Student: Which surface of the flagellar protein FliT does this nanobody cover?

Target: MADKLTRQIALMLQSNERLQQLADEEAWEYFNEEVAAYARGMQALCEFNLSPLAEDVRAQLAQLLAQDERLRQRMSVRLGHLSNNISALLKSNASAQAYHTV

Starting nanobody: QVQLQESGGGLVQAGGSLRLSCAASGRTSSIDIMGWFRQAPGKEREFVTAIFVRLGMANYADSVKGRFTISRDNAKNTAYLQMNSLKPEDTAVYYCAGLDLRKPNPTGTWDYWGQGTQVTVSS

The two are predicted to dock like this:
């Protein structure tokens, strides 16, 4: 049980780091493919029993939640840029309806 | 520094519904996970459900999946437990609990606990 949770947290930290790198590279198509797996992995994390938690597991989970918040903030900024672009396009051409995942 | 207060318990017929509330006060921004435990007479306290506060994702014990739903109102710092299709075996004292993952925790248990609210399901 604890070994499985520890491995899941490590996988999610690794996946988060890849997503941060893909965002840095502006490789958004690959980012969108990877983020789906990341979201599924975060959901799977919710299936673990979180009581009791060893001190080192608590620290790893806290790190993951902090990195997840940073990633979600980066995604929010990206979506804001896309929304602004769509708003400007809609003002100039009412038929433009294209959206991206991020 | 965090206080948790449950409400909404009571007596209900089998098949009925109840909604429990857990109001958090104090330094509530430190709470990473909120959840519910229950303790029936003569039994050990058991996990019911939890929600990751910022993610909004929830975890459920197998015995309550599909019947119970946890949610949170961020503006009120309040977690809710909607309990549907209640069974006599759901009779217990329900405790709200909170985890602050950044806080040292030598006991390994959850960091904050409410006083509990009684739920009784009659057959």
């Amino acid at each position: 049980m604890a070994d499985k949770l520890t491995r899941q947290i490590a996988l999610m930290l690794q996946s988060n780091e890849r997503l941060q790198q893909l965002a840095d590279e502006e490789a958004w198509e690959y980012f969108n493919e990877e983020v789906a797996a990341y979201a599924r992995g975060m959901q799977a994390l919710c299936e673990f029993n979180l009581s009791p938690l060893a001190e080192d597991v608590r620290a790893q989970l806290a790190q993951l939640l902090a990195q997840d918040e940073r990633l979600r903030q980066r995604m929010s900024v990206r979506l804001g840029h896309l929304s602004n672009n769509i708003s400007a396009l809609l003002k100039s051409n009412a038929s433009a309806q294209a959206y991206h995942t991020v | 520094q965090v206080q948790l207060q449950e409400s909404g318990g009571g007596l209900v017929q089998a098949g009925g519904s109840l909604r429990l509330s857990c109001a958090a006060s104090g330094r509530t921004s430190s709470i990473d996970i909120m959840g519910w435990f229950r303790q029936a007479p003569g039994k050990e306290r058991e996990f019911v459900t939890a929600i990751f506060v910022r993610l909004g994702m929830a975890n459920y014990a197998d015995s309550v999946k599909g019947r119970f739903t946890i949610s949170r109102d961020n503006a009120k710092n309040t977690a809710y437990l909607q309990m549907n299709s209640l069974k006599p075996e759901d009779t217990a004292v329900y405790y709200c609990a909170g985890l602050d993952l950044r806080k040292p925790n030598p006991t390994g248990t959850w960091d904050y606990w409410g006083q509990g609210t009684q739920v009784t399901v009659s057959s």

Tutor: The modelled site spans two helical stretches and their connecting loop, roughly Met42 to Arg72 of FliT, and mixes hydrophobic and charged side chains. Both chains are numbered sequentially, without an antibody numbering scheme. Every structure and outcome here comes from computation rather than measurement. Each design is compared with the template, the best so far, beginning with the starting nanobody.

Student: If you tried G108R in the binder, what outcome would you anticipate?

Tutor: A predicted improvement. The starting nanobody has no reliable pose, whereas Arg108 in CDR3 rests against FliT's Pro52, Leu53 and Ala54. Its long side chain may supply a surface that glycine lacks. This becomes the template.

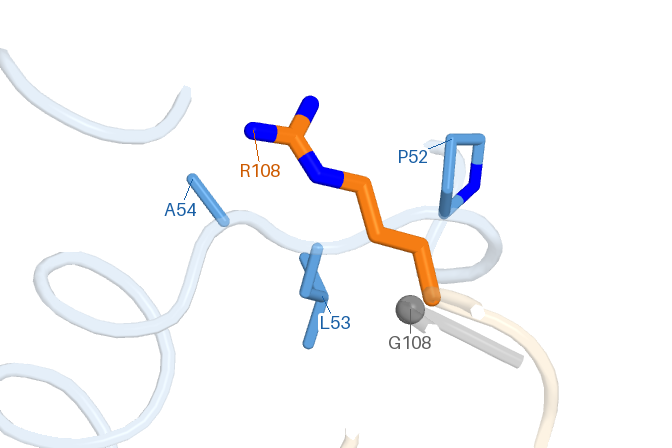
G108R beside FliT's Pro52, Leu53 and Ala54, with the old side chain gray, the new one orange and target residues blue. These views use one predicted model apiece and draw its polar contacts as dashes; the description keeps to bonds found in a majority of the models.

Student: Is R54K with L99F harmful or helpful?

Tutor: Very harmful, the predictions suggest. In the template, CDR2's Arg54 forms a salt bridge with FliT's Glu69, and CDR3's Leu99 grazes its Leu50 and Arg58. The mutant has no dependable pose. Lysine's shorter reach or phenylalanine's bulk could be responsible.

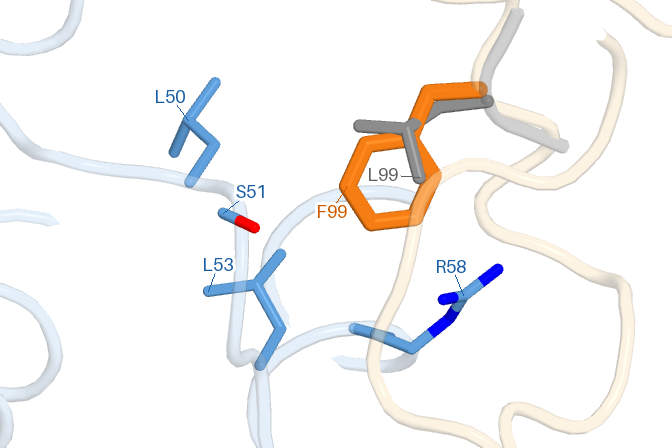
L99F near FliT's Leu50, Ser51, Leu53 and Arg58.

Student: What's the verdict on L55N with N59I?

Tutor: Unfavourable, with weaker predicted binding. In CDR2, Asn55 replaces light contacts with a hydrogen bond to FliT's Asp68. Ile59 packs against the target's Cys46 and Leu50, but its side chain cannot keep asparagine's hydrogen bond to the Cys46 backbone. The binder's Phe52 also leaves Cys46, so the losses may outweigh the gains.

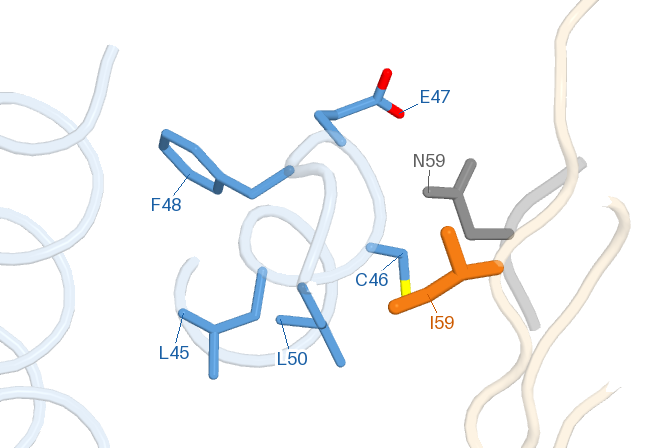
N59I near FliT's Cys46, Glu47 and Leu50.

Student: Does K103I tend to improve or spoil binding?

Tutor: It seems to do neither in the model. This CDR3 residue hydrogen-bonds to FliT's Arg58 through its own backbone, which isoleucine does just as lysine did. The template keeps Lys103.

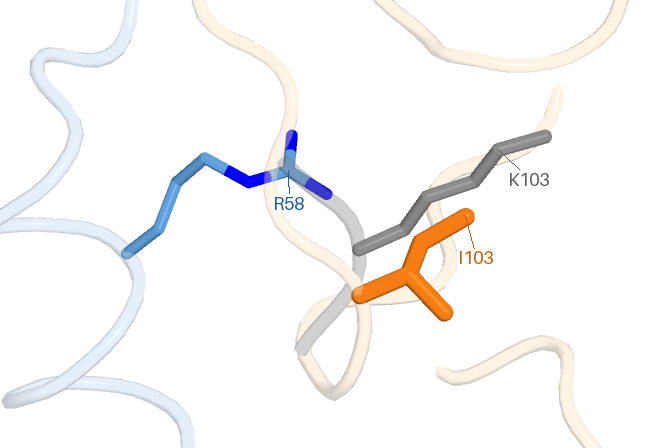
K103I beside FliT's Arg58.

Student: With W110F, does the binder become more or less sticky?

Tutor: Much less sticky, by prediction. Trp110 in CDR3 only brushes FliT's Leu50 and Ser51, yet phenylalanine leaves no reliable pose. Such light contacts don't explain the drop; perhaps the larger ring supports the loop's shape.

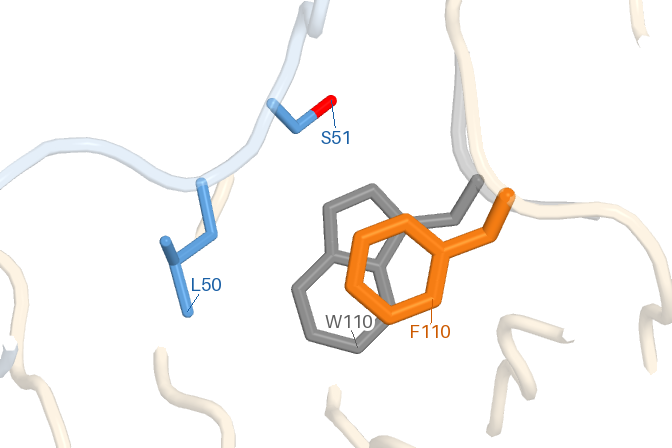
W110F near FliT's Leu50 and Ser51.

Student: What would you anticipate from M57Q with K103N?

Tutor: A steep predicted decline. CDR2's Met57 lay against FliT's Gln43 and Cys46, and Lys103 made its backbone bond to the target's Arg58. Now no convincing pose remains. Polar glutamine may suit that patch poorly, though Asn103 could share the blame.

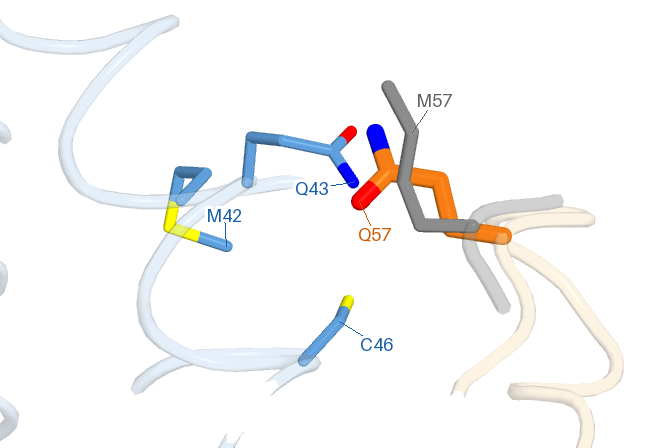
M57Q near FliT's Met42, Gln43 and Cys46.

Student: Is L99I with P104R harmful or helpful?

Tutor: Very helpful, according to the model. Ile99 grazes FliT's Leu50 and Arg58 as leucine did, and Arg104 makes no lasting contact where proline brushed its Glu55. Elsewhere, the binder's Asn59 shifts from Cys46 to Glu47, bonding to its backbone, Pro106 settles against Glu55, and Lys103 loses its bond to Arg58. The mutations may act indirectly by reshaping CDR3. Both enter the template.

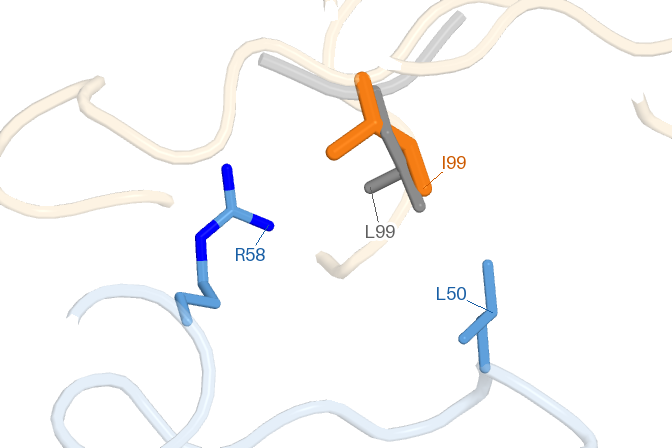
L99I near FliT's Leu50 and Arg58.

Student: What's the verdict on L55P with K103I?

Tutor: Strongly unfavourable, with much weaker predicted binding. Pro55 trades leucine's packing against FliT's Met42 and Leu65 for contact with its Arg72, while Ile103 restores the backbone bond to Arg58. The binder's Arg54 and Asn59 lose hydrogen bonds, although Ala58 gains one. These mixed changes don't identify a culprit.

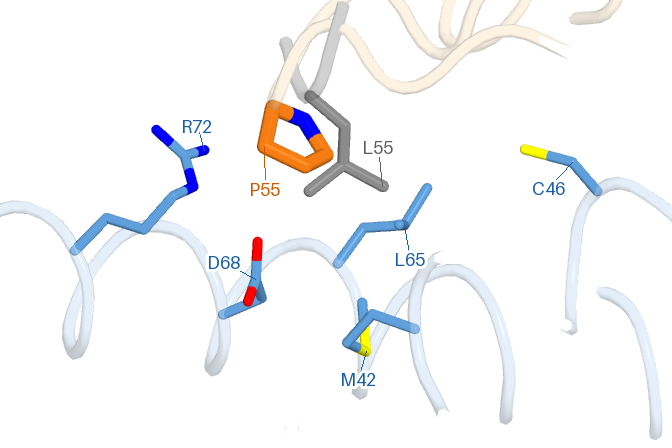
L55P near FliT's Met42, Leu65, Asp68 and Arg72.

Student: Does M57L tend to improve or spoil binding?

Tutor: It tends to spoil it in the prediction. Met57 now reaches FliT's Met42 as well as Gln43 and Cys46, and the shorter leucine misses Met42. The binder's Arg54 and Asn59 also lose hydrogen bonds, so leucine may seat CDR2 less well in this template.

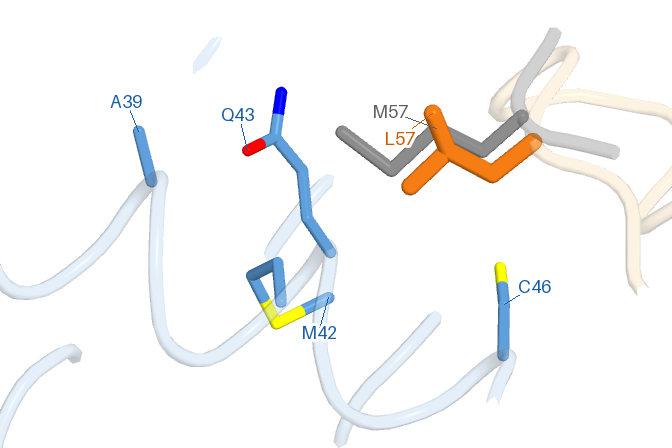
M57L beside FliT's Met42, Gln43 and Cys46.

Student: With M57L and W110Y, is the binder more or less sticky?

Tutor: Far less sticky, as modelled. Leu57 keeps only FliT's Gln43, and Tyr110 touches its Ser51 without the hydrogen bond tryptophan makes in this template. The binder's Pro106 also leaves Glu55 and Arg58. Since M57L alone costs less, tyrosine probably adds to the damage.

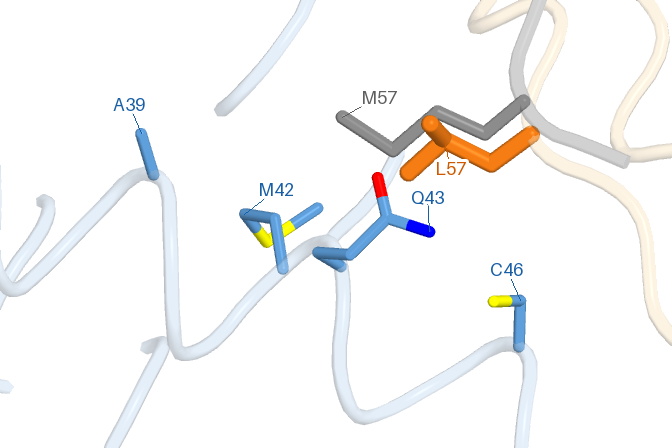
M57L near FliT's Ala39, Met42, Gln43 and Cys46.

Student: What would you anticipate from L55P together with M57L?

Tutor: A predicted improvement. Pro55 leaves FliT's Met42 and Leu65 and only skims Asp68 and Arg72, while Leu57 now packs against Met42 and Cys46. The binder's Phe52 moves from Leu50 to Leu61, and its Ala58 backbone bonds to Gln43. Leu57 fares worse without Pro55, so proline may shape the loop to let it reach Met42. Both join the template.

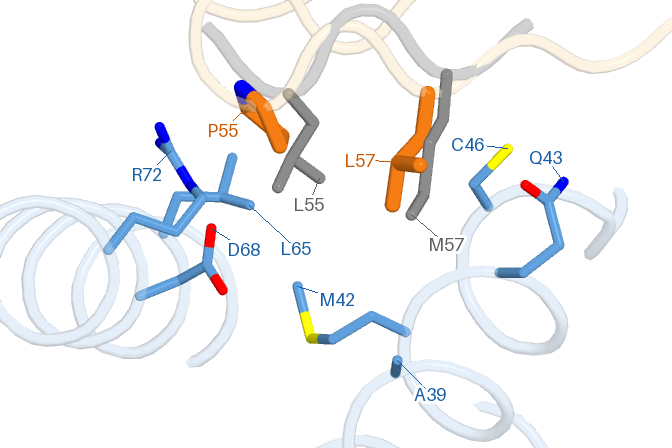
M57L and L55P near FliT's Met42, Cys46, Asp68 and Arg72.

Student: Is P55R with L57W harmful or helpful?

Tutor: Harmful, it appears from the model. Arg55 gains a salt bridge with FliT's Asp68 and a hydrogen bond to its Tyr99, but sits close to the like-charged Arg72. Trp57 keeps Met42 and swaps Cys46 for Gln43. The extra bulk may displace CDR2, since the binder loses Arg54's salt bridge, Phe52's contact with Leu61 and Ala58's backbone bond.

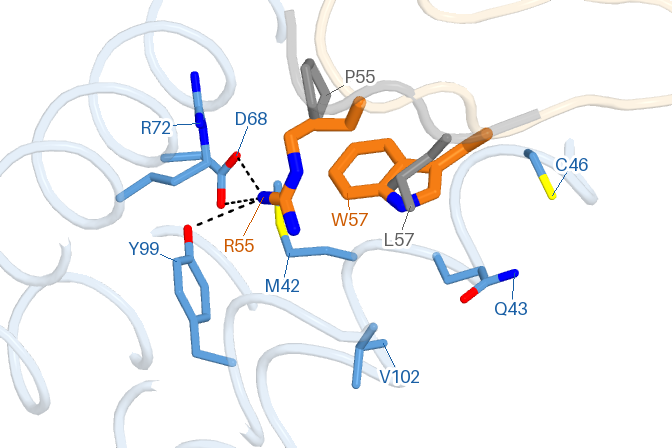
L57W and P55R near FliT's Met42, Gln43, Asp68, Arg72 and Tyr99.

Student: What's the verdict on N105S?

Tutor: Unfavourable, with weaker binding expected. Asn105 in CDR3 makes a backbone hydrogen bond to FliT's Glu55, and serine holds no stable contact. Asparagine may favor the local loop shape that the bond needs.

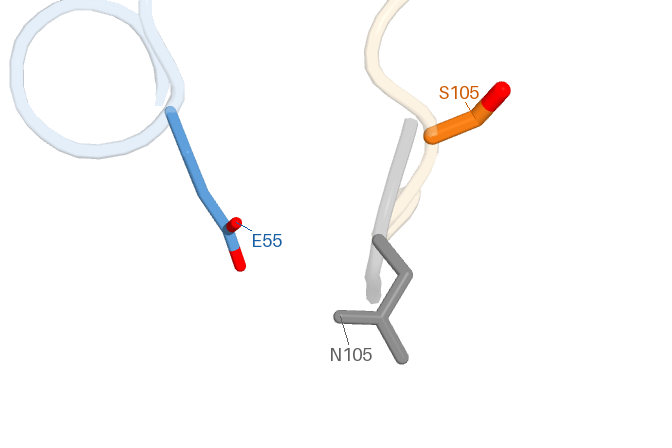
N105S near FliT's Glu55.

Student: Does K103L with T109D tend to improve or spoil binding?

Tutor: It is predicted to spoil it. Position 103 touches FliT only lightly either way. CDR3's Thr109, however, packs against the target's Leu50, Ser51 and Leu53 and hydrogen-bonds with Leu53 and Arg58. Aspartate engages only Ser51. A charge among those leucines is the likelier cause, though neither mutation appears alone.

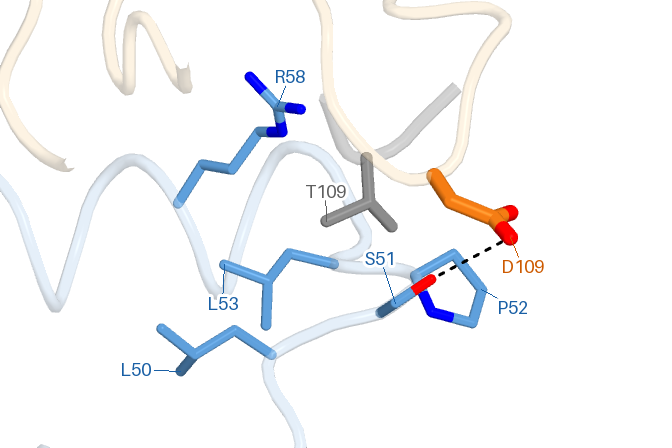
T109D near FliT's Leu50, Ser51, Leu53 and Arg58.

Student: With P55L and L57E, is the binder more or less sticky?

Tutor: Much less sticky in the prediction. Leu55 regains FliT's Met42 and Leu65, but Glu57 loses Met42 and lies against Gln43 and Cys46. The binder's Ala58 bond and Pro106 packing also go. A carboxylate probably suits this largely nonpolar patch poorly, and losing proline may contribute.

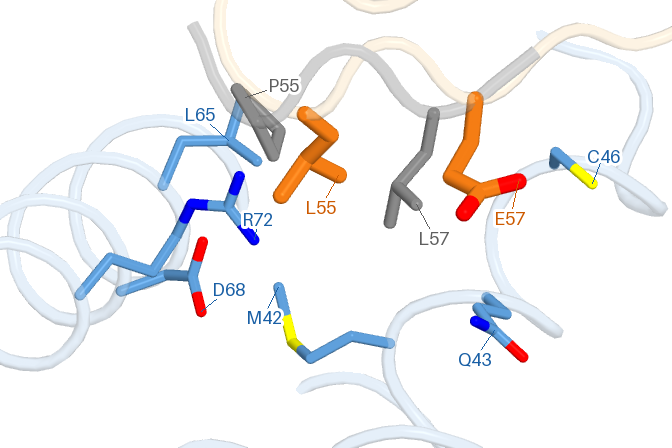
L57E and P55L near FliT's Met42, Gln43, Cys46 and Leu65.

Student: What would you anticipate from F52I?

Tutor: A large predicted decline. CDR2's Phe52 spans FliT's Cys46, Leu61 and Leu65, whereas isoleucine misses Leu61. The binder's Arg102, Pro106 and Thr109 lose contacts too, suggesting that the ring helps seat CDR3 as well.

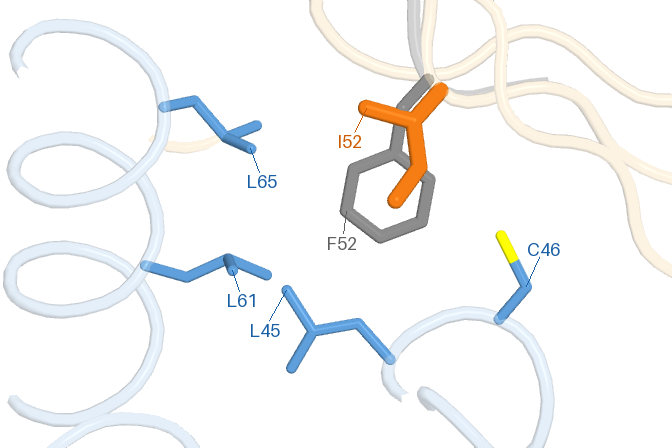
F52I near FliT's Leu45, Cys46, Leu61 and Leu65.

Student: Which design is best overall?

Tutor: The one carrying L55P, M57L, L99I, P104R and G108R. It is predicted to bind far better than the start, with a confidently modelled interface.

Final nanobody: QVQLQESGGGLVQAGGSLRLSCAASGRTSSIDIMGWFRQAPGKEREFVTAIFVRPGLANYADSVKGRFTISRDNAKNTAYLQMNSLKPEDTAVYYCAGIDLRKRNPTRTWDYWGQGTQVTVSS

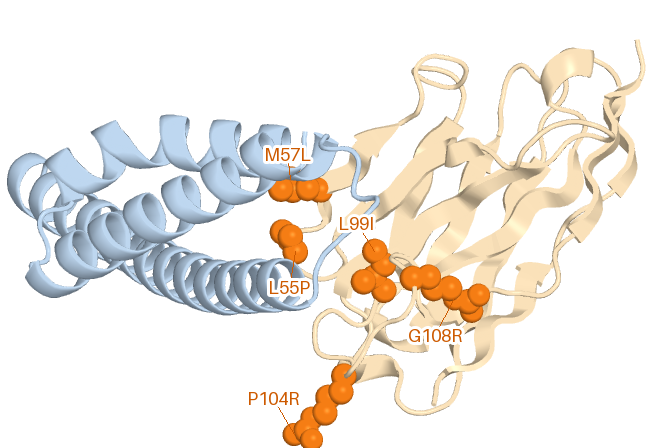
The final complex, with FliT pale blue, the nanobody pale orange and side chains that differ from the start as orange spheres.

Student: So what does FliT want from a binder?

Tutor: The predictions favor hydrophobic cover for its helices. That means an aromatic ring at binder position 52 against FliT's Cys46, Leu61 and Leu65, and a medium-sized nonpolar residue at 57 against Met42 and Cys46, with leucine favored when paired with Pro55. The binder's Leu101 adds packing against Leu61 and Ala62, and its Ile33 and Thr109 cover Leu50.

They also favor polar partners around that patch: the binder's Arg54 for FliT's Glu69, Asp111 for Arg58, and backbone bonds from Ala58 to Gln43, Asp100 to Arg58 and Asn105 to Glu55. Keep Arg108, Trp110 and the Ile99 and Arg104 pair, which may work partly through loop shape.

Avoid shrinking the binder's Phe52 or Trp110, or replacing Asn105 with serine. On the less certain evidence of paired mutations, also avoid polar or very bulky residues at 57, a negative charge at 109, and new polar contacts at 55 that come at the expense of the rest of CDR2.